Interviewer: The target is UPF0102 protein D6727_10425 from Pseudomonadota, with this sequence: MPGPTRSRRRRRPTDTGGDAAHLRAGRRAEQLALAFLRRRGLRLVARNFSCRLGEIDLIMRAGACLVFVEIRYRRDSRRMTPAETIGPAKQRRILRTAQYFLQCHPRYAALALRFDLVALSGPLERVTLSWQRGIFEDAGPA

The starting minibinder is: MRIDLDELTVDDDDNTVTIWVDEDGNEYFFFGRDGYLFVEIIDPADPDPASYPIVLRRLRRRR

Folding the sequences together gives this model.
Amino acid sequence: MPGPTRSRRRRRPTDTGGDAAHLRAGRRAEQLALAFLRRRGLRLVARNFSCRLGEIDLIMRAGACLVFVEIRYRRDSRRMTPAETIGPAKQRRILRTAQYFLQCHPRYAALALRFDLVALSGPLERVTLSWQRGIFEDAGPA
Amino acid sequence: MRIDLDELTVDDDDNTVTIWVDEDGNEYFFFGRDGYLFVEIIDPADPDPASYPIVLRRLRRRR
């Protein structure tokens, strides 16, 4: 049982620049999205899964369905649509990254797959959250 | 502190909700269900406590 958790969060000094406000806003939006999805009965499988092919913000499970979630946040309260926020190149990266996740975790291979968007807008003290299920309903082969 | 319920953005189909965070970090999830406005109040330090939605009022038909 040697855990492969090599580089975990070490209490490292902050050597990154001083723009922590952007990072905190992104983390806060992710926390709110995760809390919302949990209240809808989804269970967390992984967060911030990353590889050379791309990254996926949240991976959740809804019964027999594995759900890959993209999270978008804007302080401006303007609404976003999947066509406006996820272009073909981003869609391809998400799909390839999800495939890589499944290769690494074959226990999920029998689950149906779904790709969702959670868009948050407004000040972080009062956000509007929109949840769109199945944004890549049939990516089509080729 | 007062929350203006008429300014909340919520949908009948539970796909759009408003989340308000107070000064103590409590999260208020406002959502619509069955024609009523509900709120769930979540302490992020203890996100698993037994909590259930509180009915606030009937939703006004906007469409």
């Amino acid at each position: 049982m040697p855990g492969p958790t090599r580089s975990r969060r070490r209490r490292r000094p902050t050597d990154t620049g001083g723009d922590a406000a952007h990072l905190r806003a992104g983390r806060r939006a992710e926390q709110l999205a995760l809390a919302f999805l949990r209240r809808r009965g989804l269970r967390l499988v992984a967060r911030n899964f990353s590889c050379r092919l791309g990254e996926i913000d949240l991976i959740m499970r809804a019964g027999a369905c594995l759900v890959f979630v993209e999270i978008r946040y804007r302080r401006d309260s303007r609404r976003m649509t999947p066509a406006e926020t996820i272009g073909p190149a981003k869609q391809r990266r998400i799909l390839r990254t999800a495939q890589y996740f499944l290769q690494c975790h074959p226990r999920y291979a029998a689950l149906a797959l779904r790709f969702d968007l959670v868009a948050l807008s407004g000040p972080l003290e009062r956000v509007t959250l929109s949840w769109q299920r199945g944004i890549f309903e049939d990516a089509g082969p080729a | 502190m007062r929350i203006d319920l008429d300014e909340l953005t919520v949908d009948d189909d539970d796909n759009t909700v408003t989340i308000w965070v107070d000064e103590d970090g409590n999260e208020y999830f406002f959502f619509g269900r069955d024609g009523y406005l509900f709120v769930e109040i979540i302490d992020p330090a203890d996100p698993d406590p037994a909590s259930y939605p509180i009915v606030l009022r009937r939703l006004r038909r906007r469409r």

Designer: All structures and outcomes here are computed predictions, not experimental measurements.

Interviewer: In round one, is predicted binding gained or reduced with the binder edits W20→Y and P49→K?

Designer: Gained, and the pair becomes the current lead. W20, on the binder's first strand, rests against target R126. Tyrosine keeps that contact and adds a hydrogen bond to it. Loop position 49 makes no lasting target contact as proline or lysine. The new bond is a plausible explanation, but the two edits are not separated.

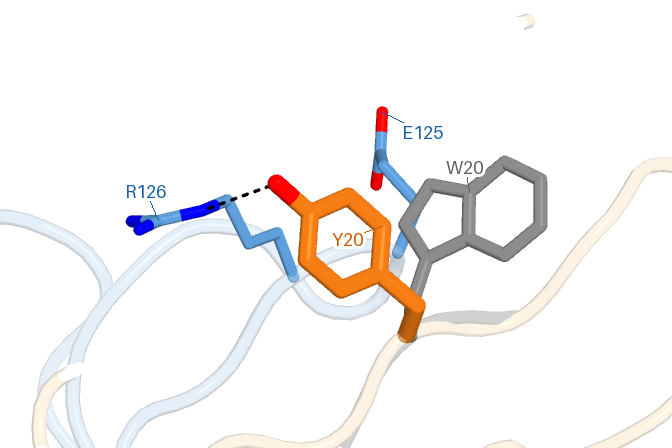
W20→Y beside target E125 and R126, with the old side chain gray, the new one orange and target residues blue. Only one of the repeated predictions is pictured each time, with dashes for its possible hydrogen bonds; the description keeps to bonds found in a majority of the models.

Interviewer: Would Y20→F make the binder better?

Designer: Probably not; it looks unchanged, so Y20 stays. Without the hydroxyl, the ring loses its hydrogen bond and only grazes target E125 and R126. Meanwhile, binder S51 gains a hydrogen bond to target R39, which may offset the loss.

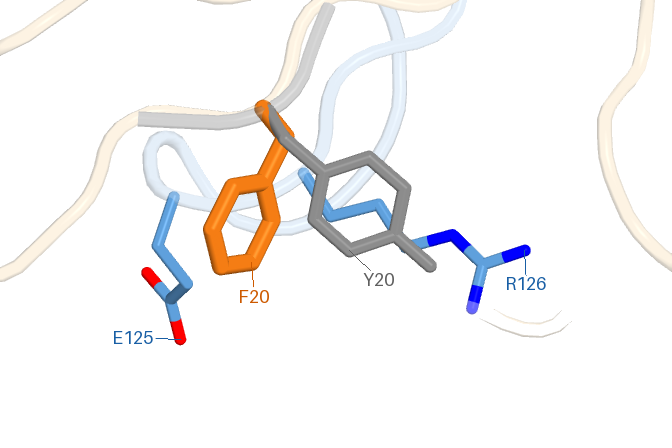
Y20→F beside target E125 and R126.

Interviewer: Relative to the current lead, would T18→W with I19→M be expected to raise or lower binding?

Designer: Lower it, most likely by a lot. In the lead's first strand, T18 only brushes the target, while I19 nestles against target L32 and L129 and pairs its backbone with target V127. The variant cannot be placed reliably, so its contacts are unknown. Flexible methionine may fit those leucines less well, or tryptophan may crowd the strand pairing.

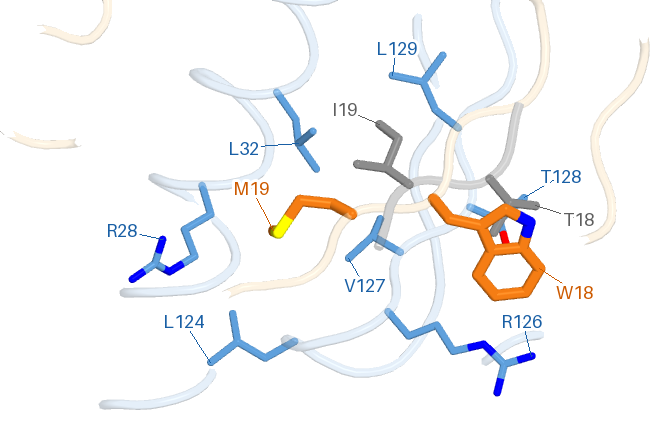
T18→W and I19→M with target L32 and R126 through L129.

Interviewer: Where does the N15→W variant land relative to the current lead?

Designer: Below it, in the prediction. N15 sits in a binder loop, sharing a backbone hydrogen bond with target W131 and another hydrogen bond with target R133. Tryptophan yields no trustworthy bound arrangement. My inference is that a small polar residue suits this spot better than a bulky ring.

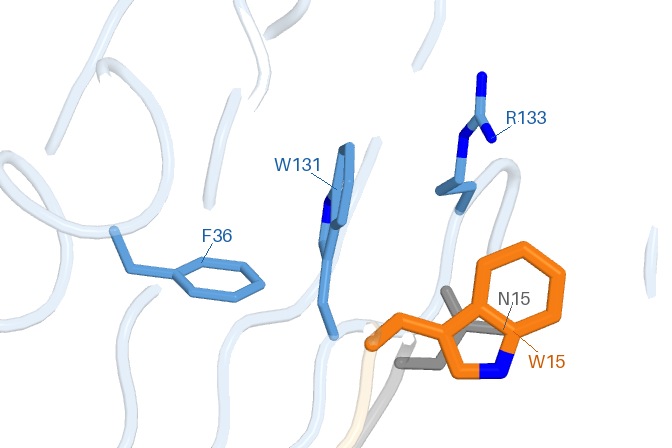
N15→W with target F36, W131 and R133.

Interviewer: Is V17→W with F29→R predicted to improve on the current lead?

Designer: No, it's a step backward. Binder V17 touches target F36 and L129, and F29, on the binder's second strand, covers A35 and F36 of the target helix. How the variant docks is uncertain. Extra bulk or a new charge could each disturb this hydrophobic patch, and this round cannot divide the blame.

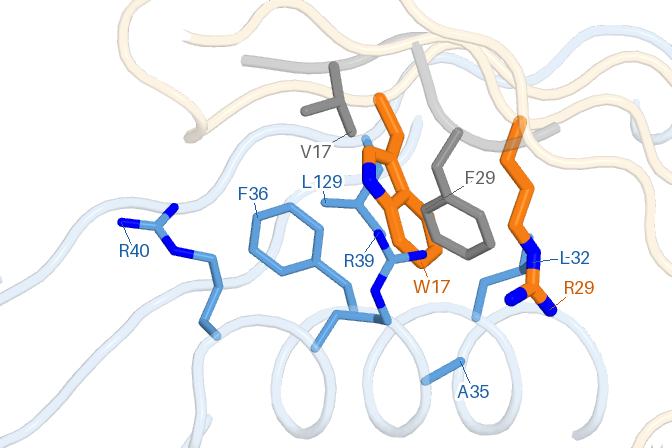
V17→W and F29→R with target A35, F36, R39 and L129.

Interviewer: Is predicted binding gained or reduced with V21→N and E40→W?

Designer: Greatly reduced. Binder V21 lies against target E125, their backbones hydrogen bonded, and E40, on the binder's third strand, forms a salt bridge with target R39. The variant has no dependable placement. Tryptophan cannot supply that negative charge, and asparagine makes a nonpolar position polar, so either could contribute.

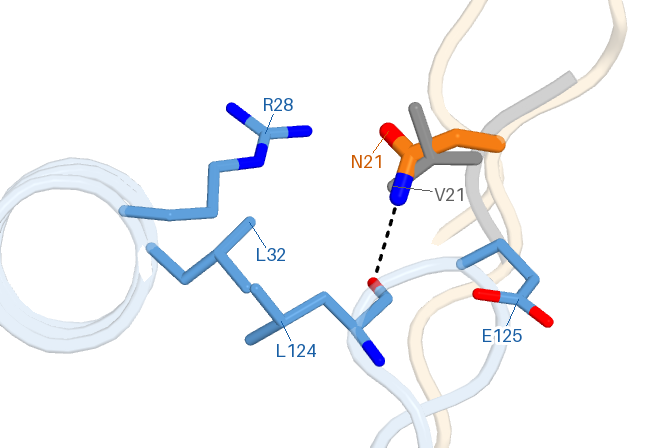
V21→N with target R28, L32, L124 and E125.

Interviewer: Would V21→E with A50→P make the binder better?

Designer: Probably not; it looks worse. E21 keeps the backbone bond to target E125 and adds a salt bridge to target R28, while loop position 50 has no steady contact either way. Binder E7 and E27 also gain salt bridges, to target R126 and R28 respectively, and binder R33 no longer sits near the like charge of target R40. These changes look favorable, so the contacts don't explain the result.

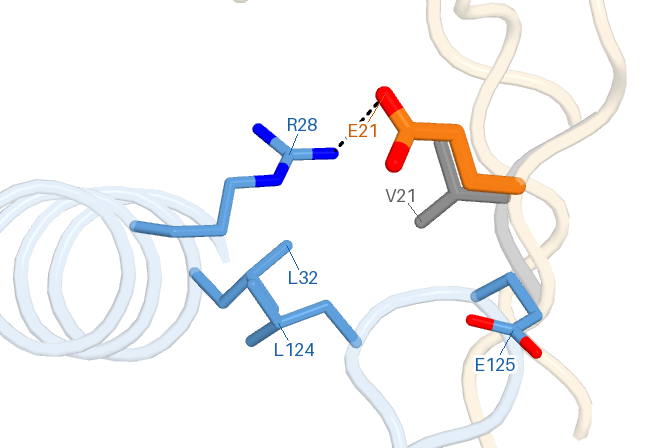
V21→E with target R28, L32, L124 and E125.

Interviewer: Would Y52→P be expected to raise or lower binding?

Designer: Raise it, most likely, and it joins the current lead. Neither residue makes a persistent target contact from this binder loop, so the contacts offer no reason. Proline restricts the backbone and might steady the loop, but that is conjecture.

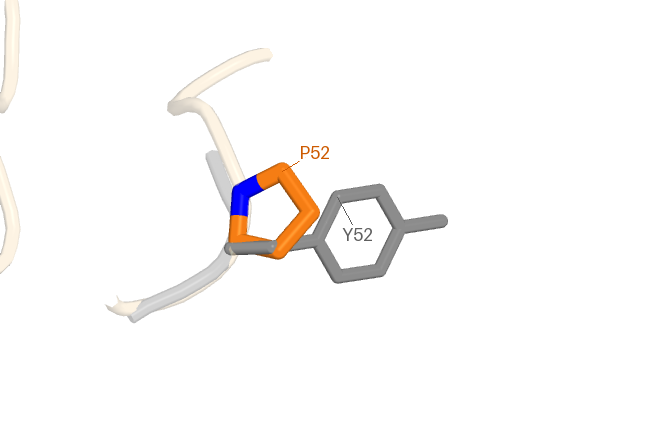
Y52→P, with no target residue close enough to be drawn.

Interviewer: Where does V21→Y land relative to the current lead?

Designer: Far below it, by prediction. Valine supplies the backbone bond to target E125, whereas the tyrosine variant finds no convincing position on the target. Tyrosine has the same backbone groups, which suggests that a compact, nonpolar side chain helps this stretch of strand settle into place.

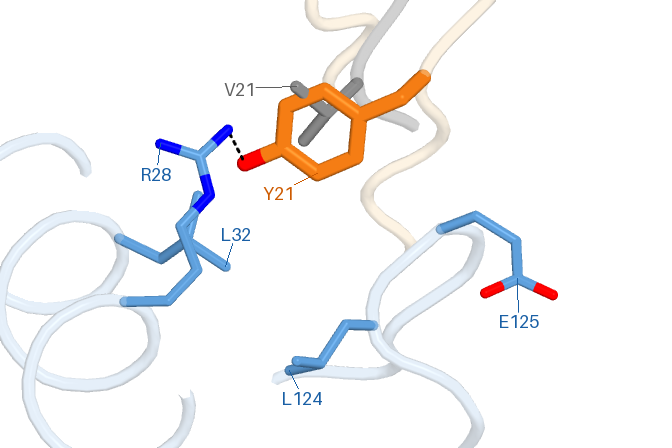
V21→Y with target R28, L32, L124 and E125.

Interviewer: Is D14→G predicted to be an improvement?

Designer: Yes, an improvement, and it is carried forward. D14, in a binder loop, leans on target R40 and forms a salt bridge with it. Glycine trades those contacts for a backbone hydrogen bond to the same arginine. Its conformational freedom may let the loop fit more comfortably, outweighing the lost charge pair.

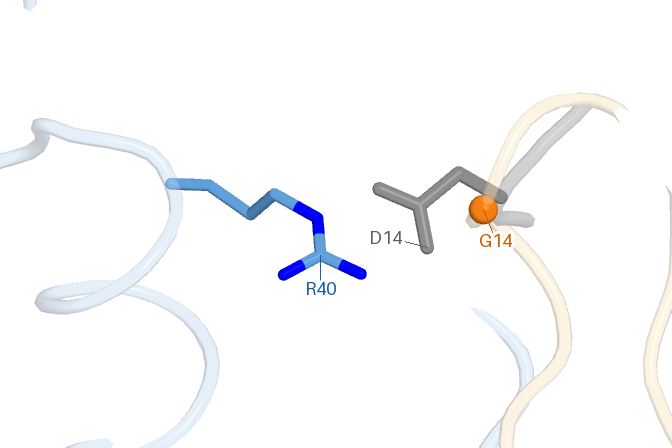
D14→G beside target R40.

Interviewer: Is predicted binding gained or reduced with V17→W alone?

Designer: Sharply reduced. Tryptophan keeps the contact with target F36 and the backbone bond to target L129, but its side chain lies against target R40 instead of L129. Binder G14 also loses its hydrogen bond to that arginine. The ring seems too large for the space valine fills between the target's helix and strand.

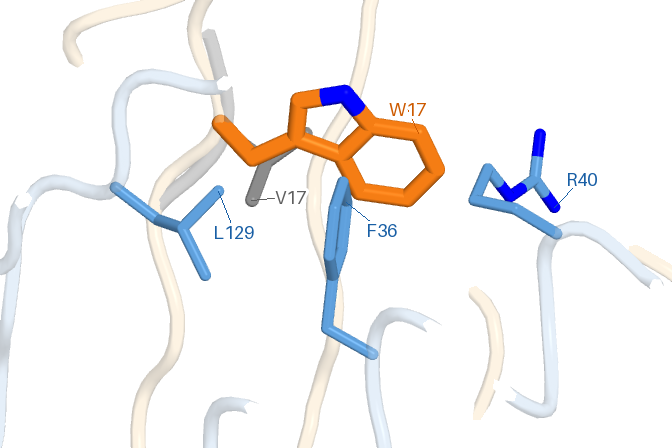
V17→W with target F36, R40 and L129.

Interviewer: Would A50→I make the binder better?

Designer: Probably not; it looks unchanged, and A50 stays. In the current lead, this loop alanine rests on target R39, while isoleucine only skims it. The larger hydrophobic side chain apparently adds no useful contact.

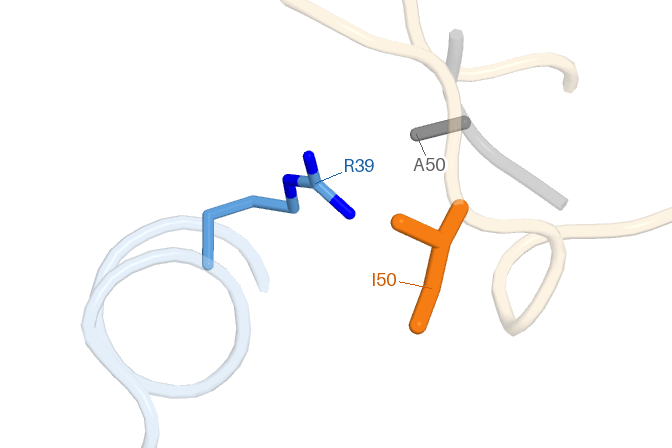
A50→I beside target R39.

Interviewer: Would E27→L be expected to raise or lower binding?

Designer: Raise it, most likely, so L27 enters the current lead. Both side chains reach from the binder's second strand to target L32, but leucine is plausibly a better partner for that nonpolar residue than charged glutamate. Binder F29 also gains contact with target R39, and binder P47 with target A35 and R38, suggesting a closer fit along the helix.

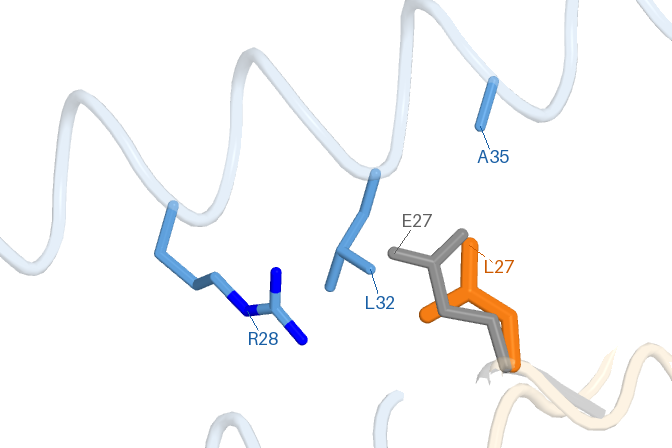
E27→L with target R28, L32 and A35.

Interviewer: Where does I42→N land relative to the current lead?

Designer: Far below it, as modelled. I42, on the binder's third strand, presses against target R39, and with asparagine the bound arrangement is unresolved. Arginine has a hydrocarbon stem beneath its charged tip, and isoleucine probably shelters it better than a polar amide can.

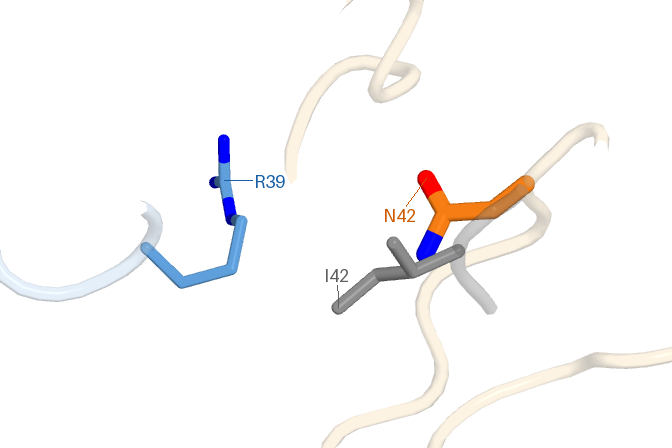
I42→N beside target R39, with the variant laid onto the earlier design's pose.

Interviewer: Is I19→Q predicted to improve on the current lead?

Designer: No, it's a large step backward. Isoleucine contacts target L32, V127 and L129. Glutamine keeps the packing and backbone bond with V127, and even hydrogen bonds to the backbone of L32, but stops packing against both leucines. Binder Y20 also loses its packing against target R126. A polar bond seems poor compensation for that hydrophobic fit.

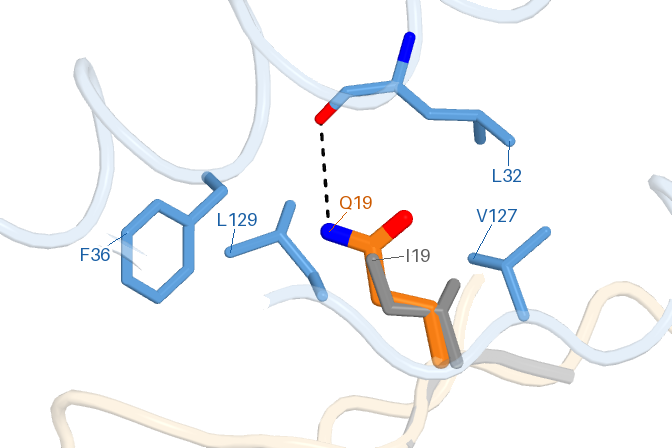
I19→Q with target L32, F36, V127 and L129.

Interviewer: Is predicted binding gained or reduced with E40→D?

Designer: Neither; it's about unchanged, so E40 stays. The shorter aspartate keeps the salt bridge to target R39 and also rests against it. Binder S51 gains a backbone hydrogen bond to that arginine, while binder P47 and A50 lose their contacts with it, and P47 also leaves target A35. The charge may matter more here than side-chain length.

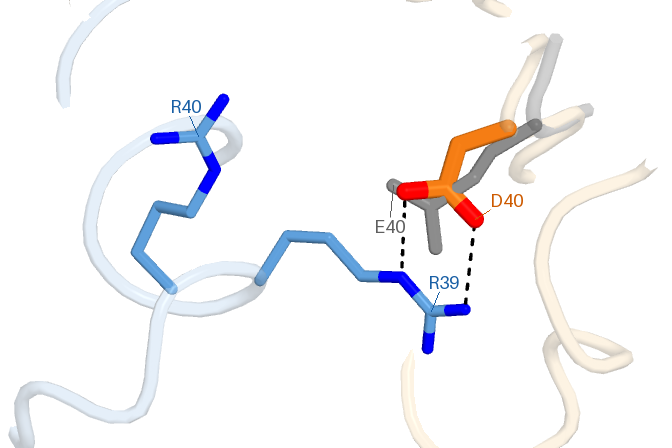
E40→D beside target R39 and R40.

Interviewer: Would G14→F with Y20→K make the binder better?

Designer: Probably not; it looks much worse. Phenylalanine lies against target R40 but lacks glycine's backbone hydrogen bond to it. Lysine still touches target R126, yet replaces tyrosine's hydrogen bond with a positive charge beside another positive charge. Repulsion, a less adaptable loop, or both could be responsible.

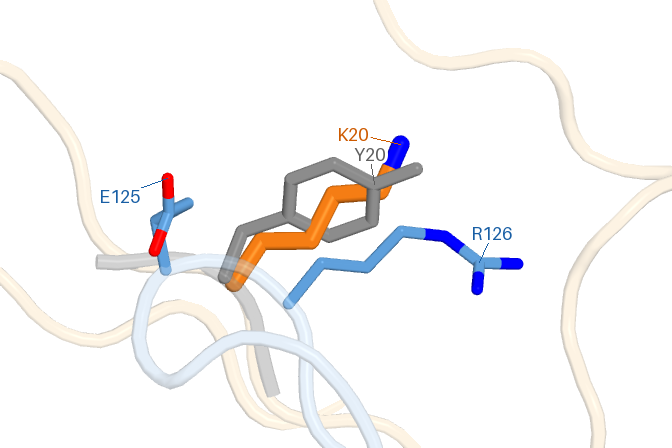
Y20→K beside target E125 and R126.

Interviewer: Which design is best overall?

Designer: The one carrying D14→G, W20→Y, E27→L, P49→K and Y52→P, which is predicted to bind far better than the start, with a confidently modelled interface. Its sequence is: MRIDLDELTVDDDGNTVTIYVDEDGNLYFFFGRDGYLFVEIIDPADPDKASPPIVLRRLRRRR

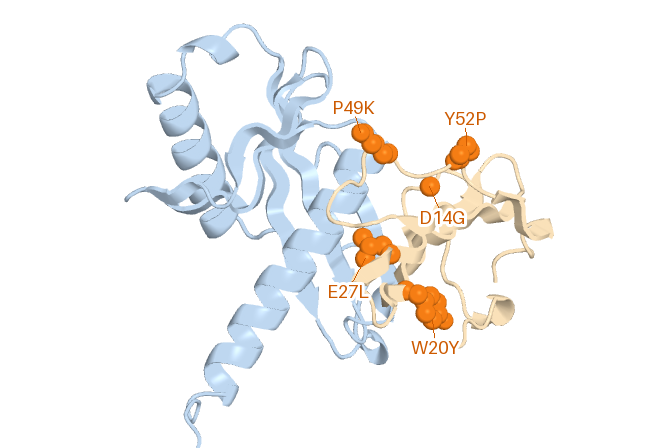
The whole final complex, with the target pale blue, the binder pale orange and side chains that differ from the start as orange spheres.

Interviewer: What does this target want from a binder?

Designer: The predictions favor a strand laid along the target's own, with binder positions 15, 17, 19 and 21 making backbone bonds to target W131, L129, V127 and E125 respectively. They prefer small, polar asparagine at 15 and compact, branched hydrophobic residues at the other three. Alongside, binder L27 and F29 give nonpolar cover to target L32, A35 and F36.

The target's arginines appear to suit different partners. R39 takes an acid of either length at binder position 40, with hydrophobic isoleucine at 42. R40 favors a backbone bond from glycine at binder position 14 over a salt bridge. R126 accepts an aromatic ring at binder position 20, with tyrosine and phenylalanine about equal. Away from direct contact, proline is favored at binder position 52.

On the binder, the predictions argue against bulky rings at 15, 17 and 21, against polar amides at 19 and 42, and, less certainly, against positive charge at 20 or 29. They favor preserving the hydrophobic fit and strand pairing over simply adding hydrogen bonds or salt bridges.